Fitting a minibinder to a helical surface of VapC3

A binder that covers a protein surface takes water away from whatever lies there. Burying a hydrocarbon group is usually favorable, while burying a charge is costly unless a partner is supplied. The site considered here, on ribonuclease VapC3 from the TACK group of archaea, presents both at once, with aromatic and aliphatic side chains lying close to acidic and basic ones.

The target sequence is: MAAEKIVIDASIIAKCFLEEKYSDKASKLMDAHTSGRFRLVAPSLIVYEVLNALKRSNIYTKEELTLVSQSINKYDFELWDLEEGLKEEVIKIAVGYGLSVYDASYIALARVLNTTFFTADEELVRRTKDLKLTKHVREV

The starting design, a 64-residue minibinder, is: NKKSRFFKFLLKYYGFDDNSKTKPLYEKAKKLLEAYEKSDDGDDEKREIIIKELIEILKKLMKQ

This is the structural model for those sequences.
């Protein structure tokens, strides 16, 4: 039986680096992925977003950011490119909800996979709540 | 402990990996992280040494 898939965004991974509210819940999602209980899924743009967020924090050295990049590969998240099977849905969500294509990609992926998108972005949860797919990381 | 969660994230995979080649390095890194977490925030020299050692171990782990 295949592990249940769950969509996450860069805010979940960023929470793993910070001593903030809900960091422990973000870590639980990572634990579930590494143990094989869930399979975490995201658009491939998540890698760019994580590296950009960490770089903009001005906390990490070039060496440390390189290690993050390599570590993300080791986690072996299921990454989706913006090609067949996702493109039309991304456009529909972005236009229909007034979202950036970047934000819409996560929600579209969750819709295509018929699963939940967890995020730490409360605004994104609020804007898309009628789809009943987006949940805040507090619900983990 | 600004970088405690950073190192936890980087090491997490190896804590679930039952690999004899990486396990000694992971155990060493885990002890260093514990020492980092217990260190005084004002002891910058000790913390910097631990960070450098953790970085070197992580570089070795990522090559496996």

All structures and changes in binding described here are computed, not measured.

At the start, the binder's first helix lays Phe6, Phe9 and Leu10 against the target, flanked by salt bridges from Lys3, Arg5 and Lys12. Its third helix adds Ile55, Leu58, Lys59 and Met62 along the target helix that carries Leu67. Each step mutates the current lead, the best binder so far, and is compared with it.

The first step is Leu10Glu/Met62Leu, and with it in place, predicted binding is far weaker than for the starting design. Binder Leu10 rests on target Leu67 and Val68, whereas glutamate hydrogen-bonds to target Ser71 and Tyr75. Those bonds may not repay the cost of burying a charge. Binder residue 62 also moves from target Gln70 to Leu67, so this step alone cannot divide the blame.

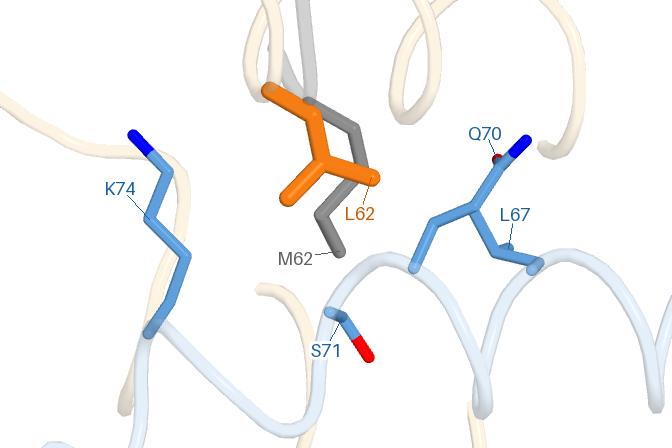
Met62Leu near target Leu67, Gln70, Ser71 and Lys74, with the old side chain gray, the new one orange and target residues blue. Dashes in these pictures mark polar contacts in a single prediction; the text counts only contacts that most of the models share.

Lys12Phe, in the first helix, probably impairs recognition of the target, according to the model. The ring keeps the lysine's contacts with target Thr34 and Tyr75 but loses Met30 and the salt bridge to Asp31, and binder Phe16 loses its packing too. This position seems suited to lysine's combination of a hydrocarbon stem and a charged tip.

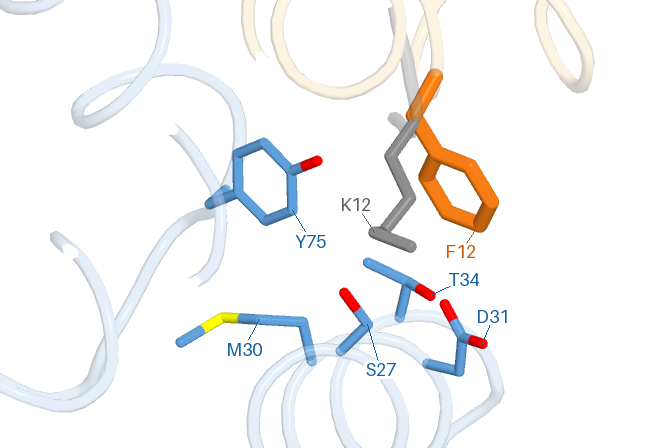
Lys12Phe beside target Met30, Asp31, Thr34 and Tyr75.

For Phe9Leu/Met62Thr, predicted affinity goes down. Binder Phe9 spans target Ile13, Cys16, Phe17, Met30 and Tyr75, while leucine packs only against Cys16 and Phe17. Binder Thr62 hydrogen-bonds to target Gln70 but leaves Ser71. An underfilled pocket is a plausible cause, though the mutations are not separated.

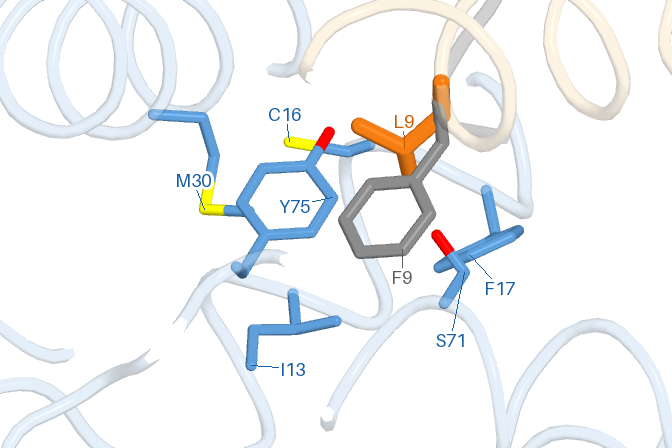
Phe9Leu among target Ile13, Cys16, Phe17, Met30 and Tyr75.

When Arg5Tyr/Phe9Asp is applied, binding is expected to weaken greatly. Neither new residue can be placed reliably, so only the old contacts offer clues. The pair removes the arginine that meets target Glu19 and Asp24 and substitutes a carboxylate for a ring in nonpolar surroundings.

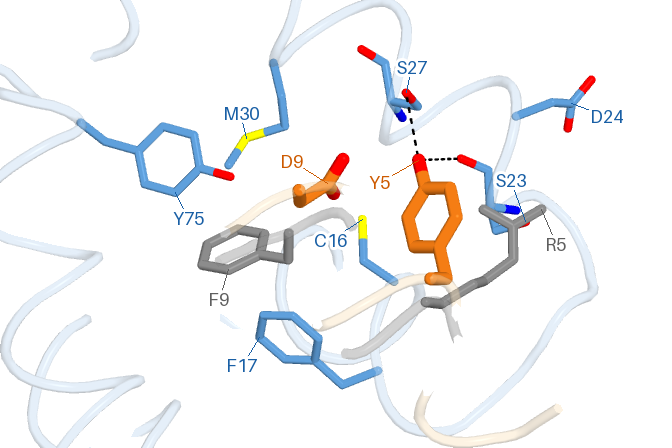
Arg5Tyr/Phe9Asp with target Cys16, Phe17, Asp24, Met30 and Tyr75.

With Phe6Val in place, modelled binding is far weaker than for the current lead. The binder's ring lies against target Phe17, Tyr60, Glu64 and Val68, and valine reaches only the first two. Binder Arg5 also loses its salt bridges. Because the mutation comes alone, the loss belongs to position 6, probably because a short side chain cannot span this patch.

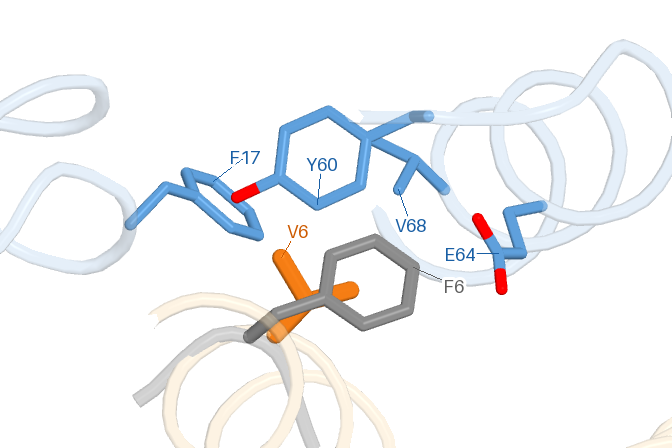
Phe6Val beside target Phe17, Tyr60, Glu64 and Val68.

By the model's account, Lys3Pro/Phe6Ile probably impairs recognition severely. The positions of the new residues are too uncertain to interpret. Proline cannot replace the lysine's salt bridge to target Glu64, and isoleucine, like valine, lacks the broad face of a ring.

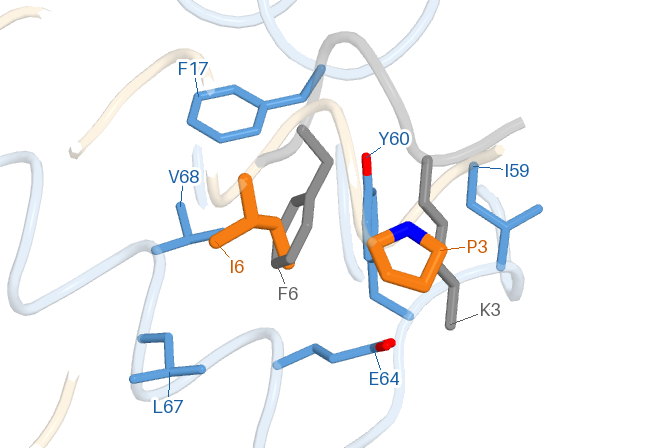
Lys3Pro/Phe6Ile with target Phe17, Tyr60, Glu64 and Val68.

Lys2Arg leaves predicted affinity about level. The lysine only grazes target Phe17, and arginine finds no lasting partner. Binder Arg5 loses its salt bridges to target Glu19 and Asp24 without evident penalty, which suggests that they contribute little. The starting design remains the current lead.

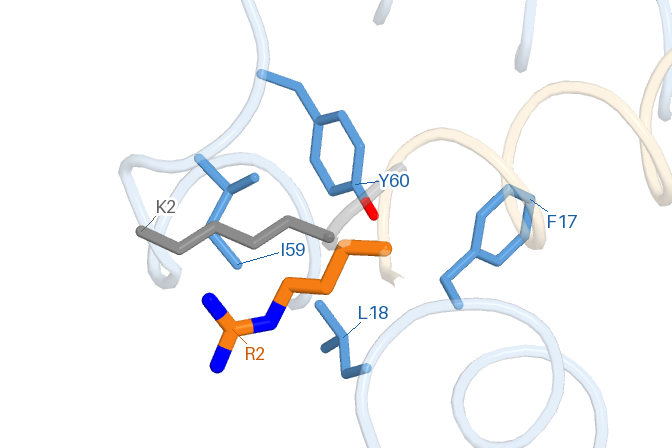
Lys2Arg near target Phe17, Leu18, Ile59 and Tyr60.

When Lys2Val is applied, binding is expected to strengthen. Valine settles against target Glu19, Ile59 and Tyr60, and binder Leu10 gains contact with target Phe17 and Ser71, although the Arg5 salt bridges again disappear. A compact nonpolar group apparently uses a surface that neither long cation holds. This design becomes the current lead.

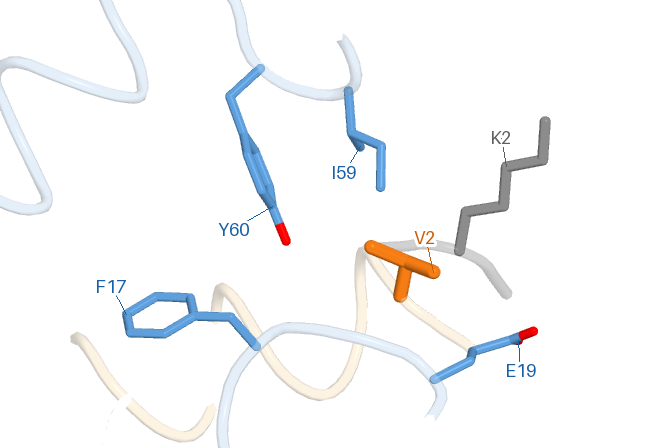
Lys2Val near target Phe17, Glu19, Ile59 and Tyr60.

With Gln64Phe in place, computed binding is about the same as for the current lead. The binder's last residue goes from brushing target Lys74 to making a backbone hydrogen bond with it, but the ring itself finds nothing to lie against. The mutation is not kept.

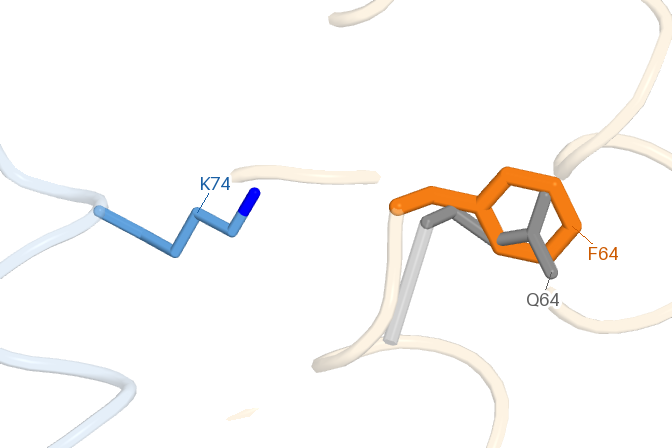
Gln64Phe beside target Lys74.

Tyr13Pro/Phe16Gln probably enhances recognition, according to the model. Late in the first helix, proline touches target Tyr75 as well as the tyrosine's partner, Lys74. In the following loop, glutamine keeps target Thr34 and releases Ser35. Target Lys74 also gains packing from binder Tyr14 and a salt bridge from binder Asp17. Proline often disrupts helices, but near a helix end it may help to reposition its neighbors. Both mutations are carried forward, with their separate contributions unknown.

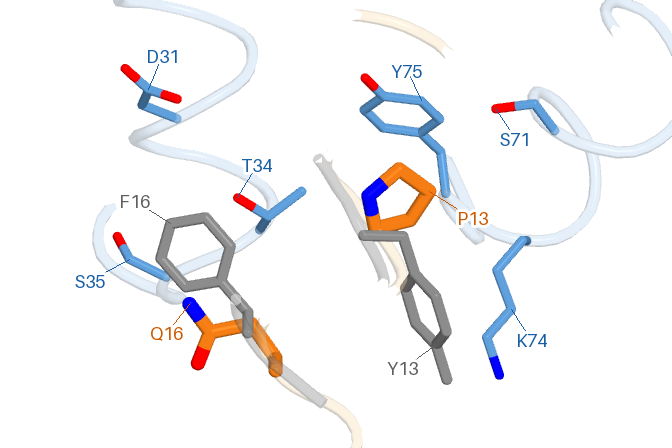
Tyr13Pro/Phe16Gln with target Thr34, Ser35, Lys74 and Tyr75.

For Asn1Ser/Phe9Met, predicted affinity falls. Neither residue at binder position 1 holds a contact, which directs suspicion to position 9. Methionine retains target Cys16, Phe17 and Met30 but loses the packing that the current lead's ring has with Ile13, Ile72 and Tyr75. Hydrophobicity without the matching shape seems insufficient.

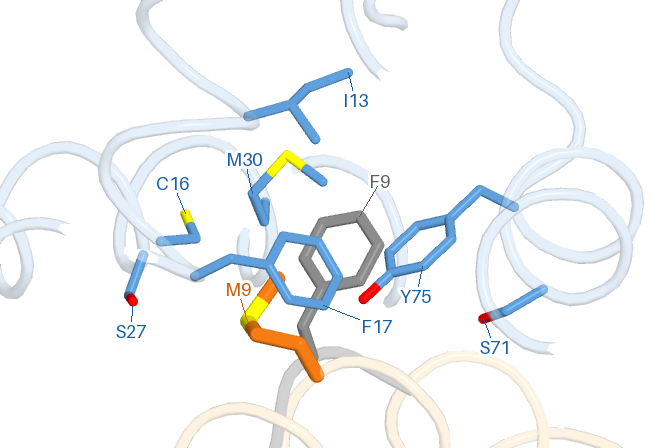
Phe9Met among target Ile13, Cys16, Phe17, Met30 and Tyr75.

When Met62Leu is applied alone, binding is expected to stay much as it is. This third-helix residue keeps target Gln70 and trades Leu67 and Ser71 for Lys74. The mutation is not kept, but its neutrality points to Leu10Glu as the likely cause of the first step's loss, with the caution that the background has since changed.

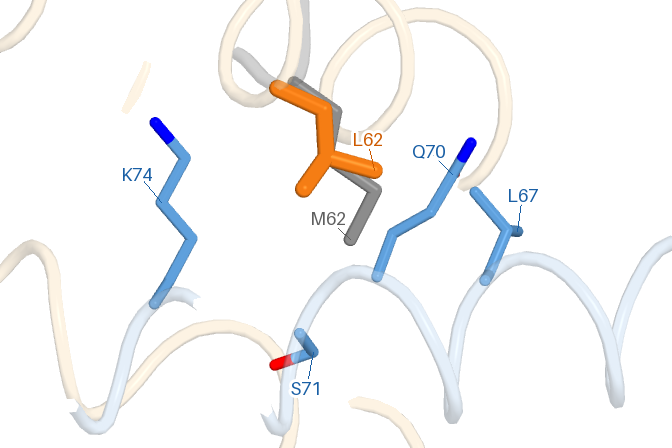
Met62Leu beside target Leu67, Gln70, Ser71 and Lys74.

With Leu10Ile/Pro13Arg in place, predicted binding roughly matches that of the current lead, which is retained. Isoleucine keeps target Leu67 and Ser71 but loses Phe17 and Val68. Arginine preserves the proline's packing and adds a hydrogen bond to the backbone of target Lys74. The two effects may cancel, or both may be small.

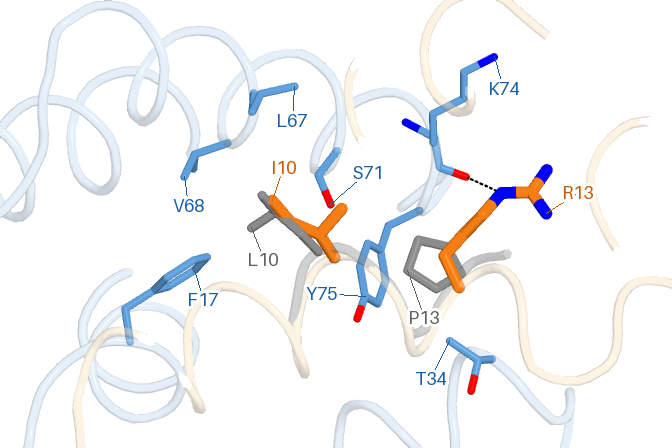
Leu10Ile/Pro13Arg with target Phe17, Leu67, Val68, Ser71, Lys74 and Tyr75.

In the model, Phe9Tyr/Leu58Lys probably impairs recognition. Tyrosine hydrogen-bonds to target Ser27 and Asp31 but gives up packing with Ile13, Ile72 and Tyr75. In the third helix, lysine keeps the leucine's contact with target Leu67 and bonds to Ser71. New hydrogen bonds need not be a gain, since polar groups already have such bonds in water, and either mutation could carry the cost.

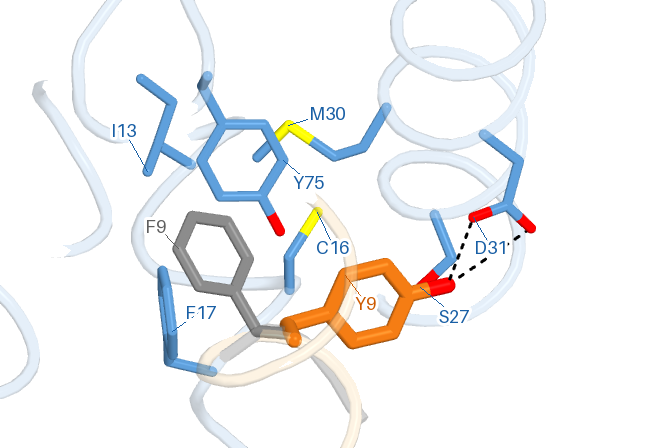
Phe9Tyr among target Ile13, Phe17, Ser27, Met30, Asp31 and Tyr75.

Arg5Met/Gln16Glu leaves predicted affinity essentially flat. In the current lead, binder Arg5 touches target Cys16 and Glu20 and bonds to the backbone of Phe17. Methionine instead lies along target Phe17, Leu18 and Glu19, while binder residue 16 stays on target Thr34. A positive charge at position 5 appears dispensable, but the pair is not adopted.

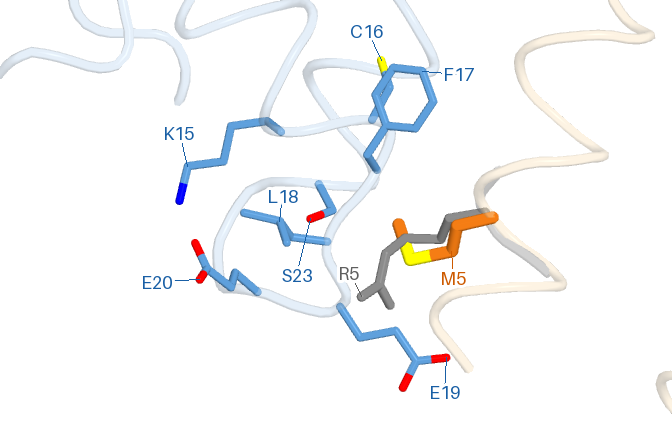
Arg5Met beside target Cys16, Phe17, Leu18, Glu19 and Glu20.

When Pro13His/Ile55Val is applied, binding is expected to weaken sharply. Histidine retains target Lys74 and Tyr75, and valine keeps target Leu67 while adding Glu63. Binder Arg5 and Leu10 lose some contacts as Val2 and Lys3 gain others. These changes do not explain so large a drop.

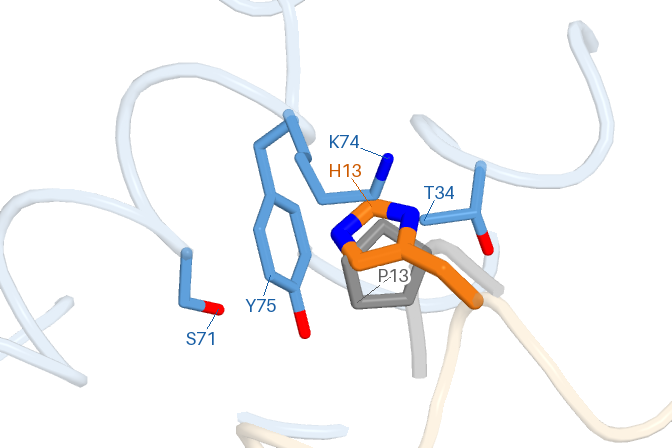
Pro13His near target Thr34, Ser71, Lys74 and Tyr75.

With Phe9Asp/Ile55Val in place, computed binding is far weaker than for the current lead. Aspartate keeps the backbone hydrogen bond to target Tyr75 but packs only against Cys16 and Phe17, presumably leaving a charge in a poorly filled nonpolar pocket. Valine again touches target Glu63 and Leu67. Since Ile55Val also accompanies the previous large loss, it may share responsibility.

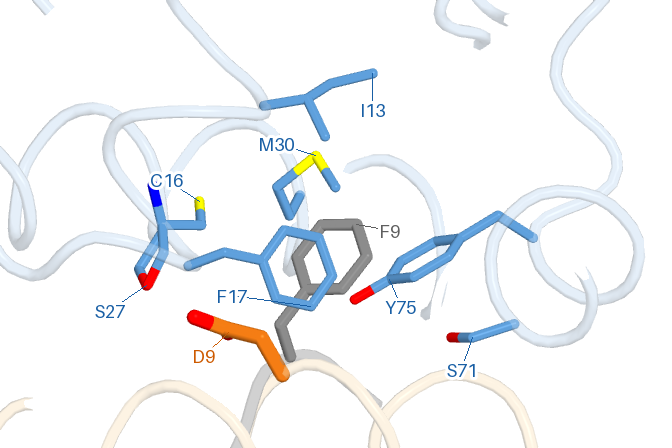
Phe9Asp among target Ile13, Cys16, Phe17, Met30 and Tyr75.

Leu10Val/Tyr14Phe probably enhances recognition, by the model's account. Valine keeps target Val68 and Ser71 and releases Phe17 and Leu67, and binder Phe6 now reaches that leucine. Binder Phe14 lies against target Lys74 as the tyrosine did, although the salt bridge from binder Asp17 is lost. The smaller valine may make room for Phe6, but neither mutation is tested alone. Both enter the current lead.

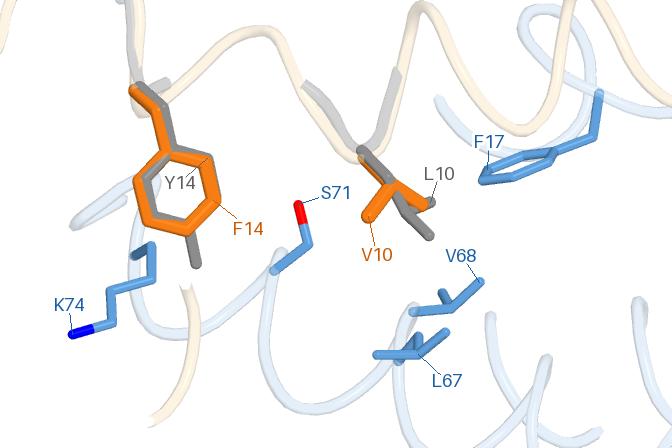
Leu10Val/Tyr14Phe with target Phe17, Leu67, Val68, Ser71 and Lys74.

For Pro13Ile/Phe14Tyr, predicted affinity declines. Isoleucine adds target Ser71 to the proline's contacts, but the restored tyrosine scarcely reaches target Lys74. Binder Val10 also loses target Val68 and its backbone bond to Ser71, and binder Val2 leaves target Tyr60. The first helix may be seated less well, and the pair is discarded.

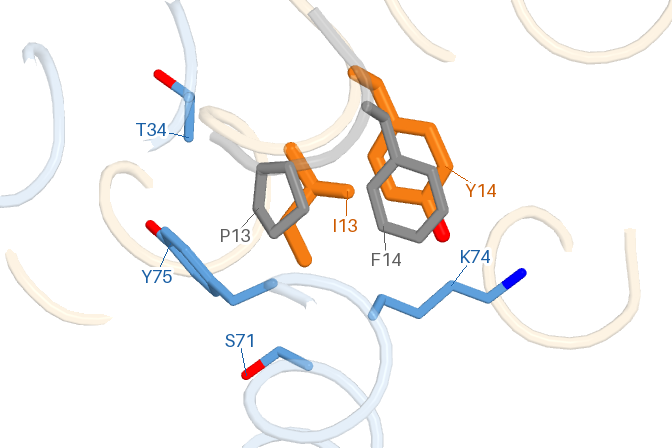
Pro13Ile/Phe14Tyr near target Thr34, Ser71, Lys74 and Tyr75.

The best design overall therefore carries Lys2Val/Leu10Val/Tyr13Pro/Tyr14Phe/Phe16Gln. It is predicted to bind far better than the starting design, and its interface is modelled with confidence.

Its sequence is: NVKSRFFKFVLKPFGQDDNSKTKPLYEKAKKLLEAYEKSDDGDDEKREIIIKELIEILKKLMKQ

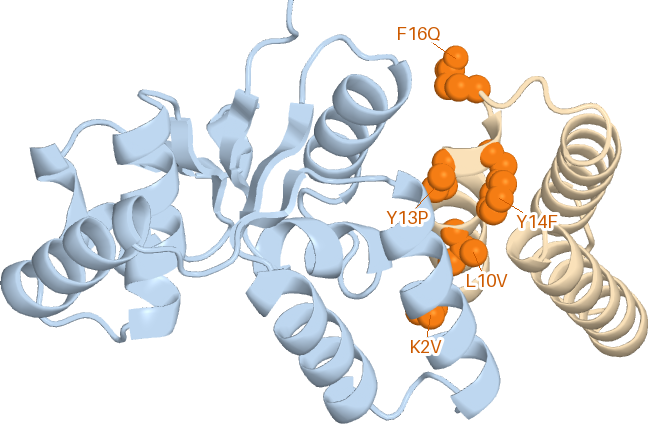
The final complex, with the target pale blue, the binder pale orange and the side chains that differ from the start shown as orange spheres.

The predictions favor a binder whose first helix presents two phenylalanines to this target. Binder Phe6 covers target Phe17, Tyr60, Leu67 and Val68, and binder Phe9 fills the pocket lined by target Ile13, Cys16, Phe17, Met30, Ile72 and Tyr75. Every design that replaces either ring fares worse, although position 9 is never changed alone. Around these anchors, the predictions favor valine at binder position 2, Val10 together with Phe14, and Pro13 together with Gln16. Binder Lys12, which pairs with target Asp31, is preferred to an aromatic residue, and the third helix is most safely left with Ile55 and Leu58 against target Leu67. Binder positions 5, 62 and 64 tolerate some change.

The same predictions argue against shrinking either anchor, placing a carboxylate at binder position 9 or 10, or exchanging close nonpolar packing for additional hydrogen bonds.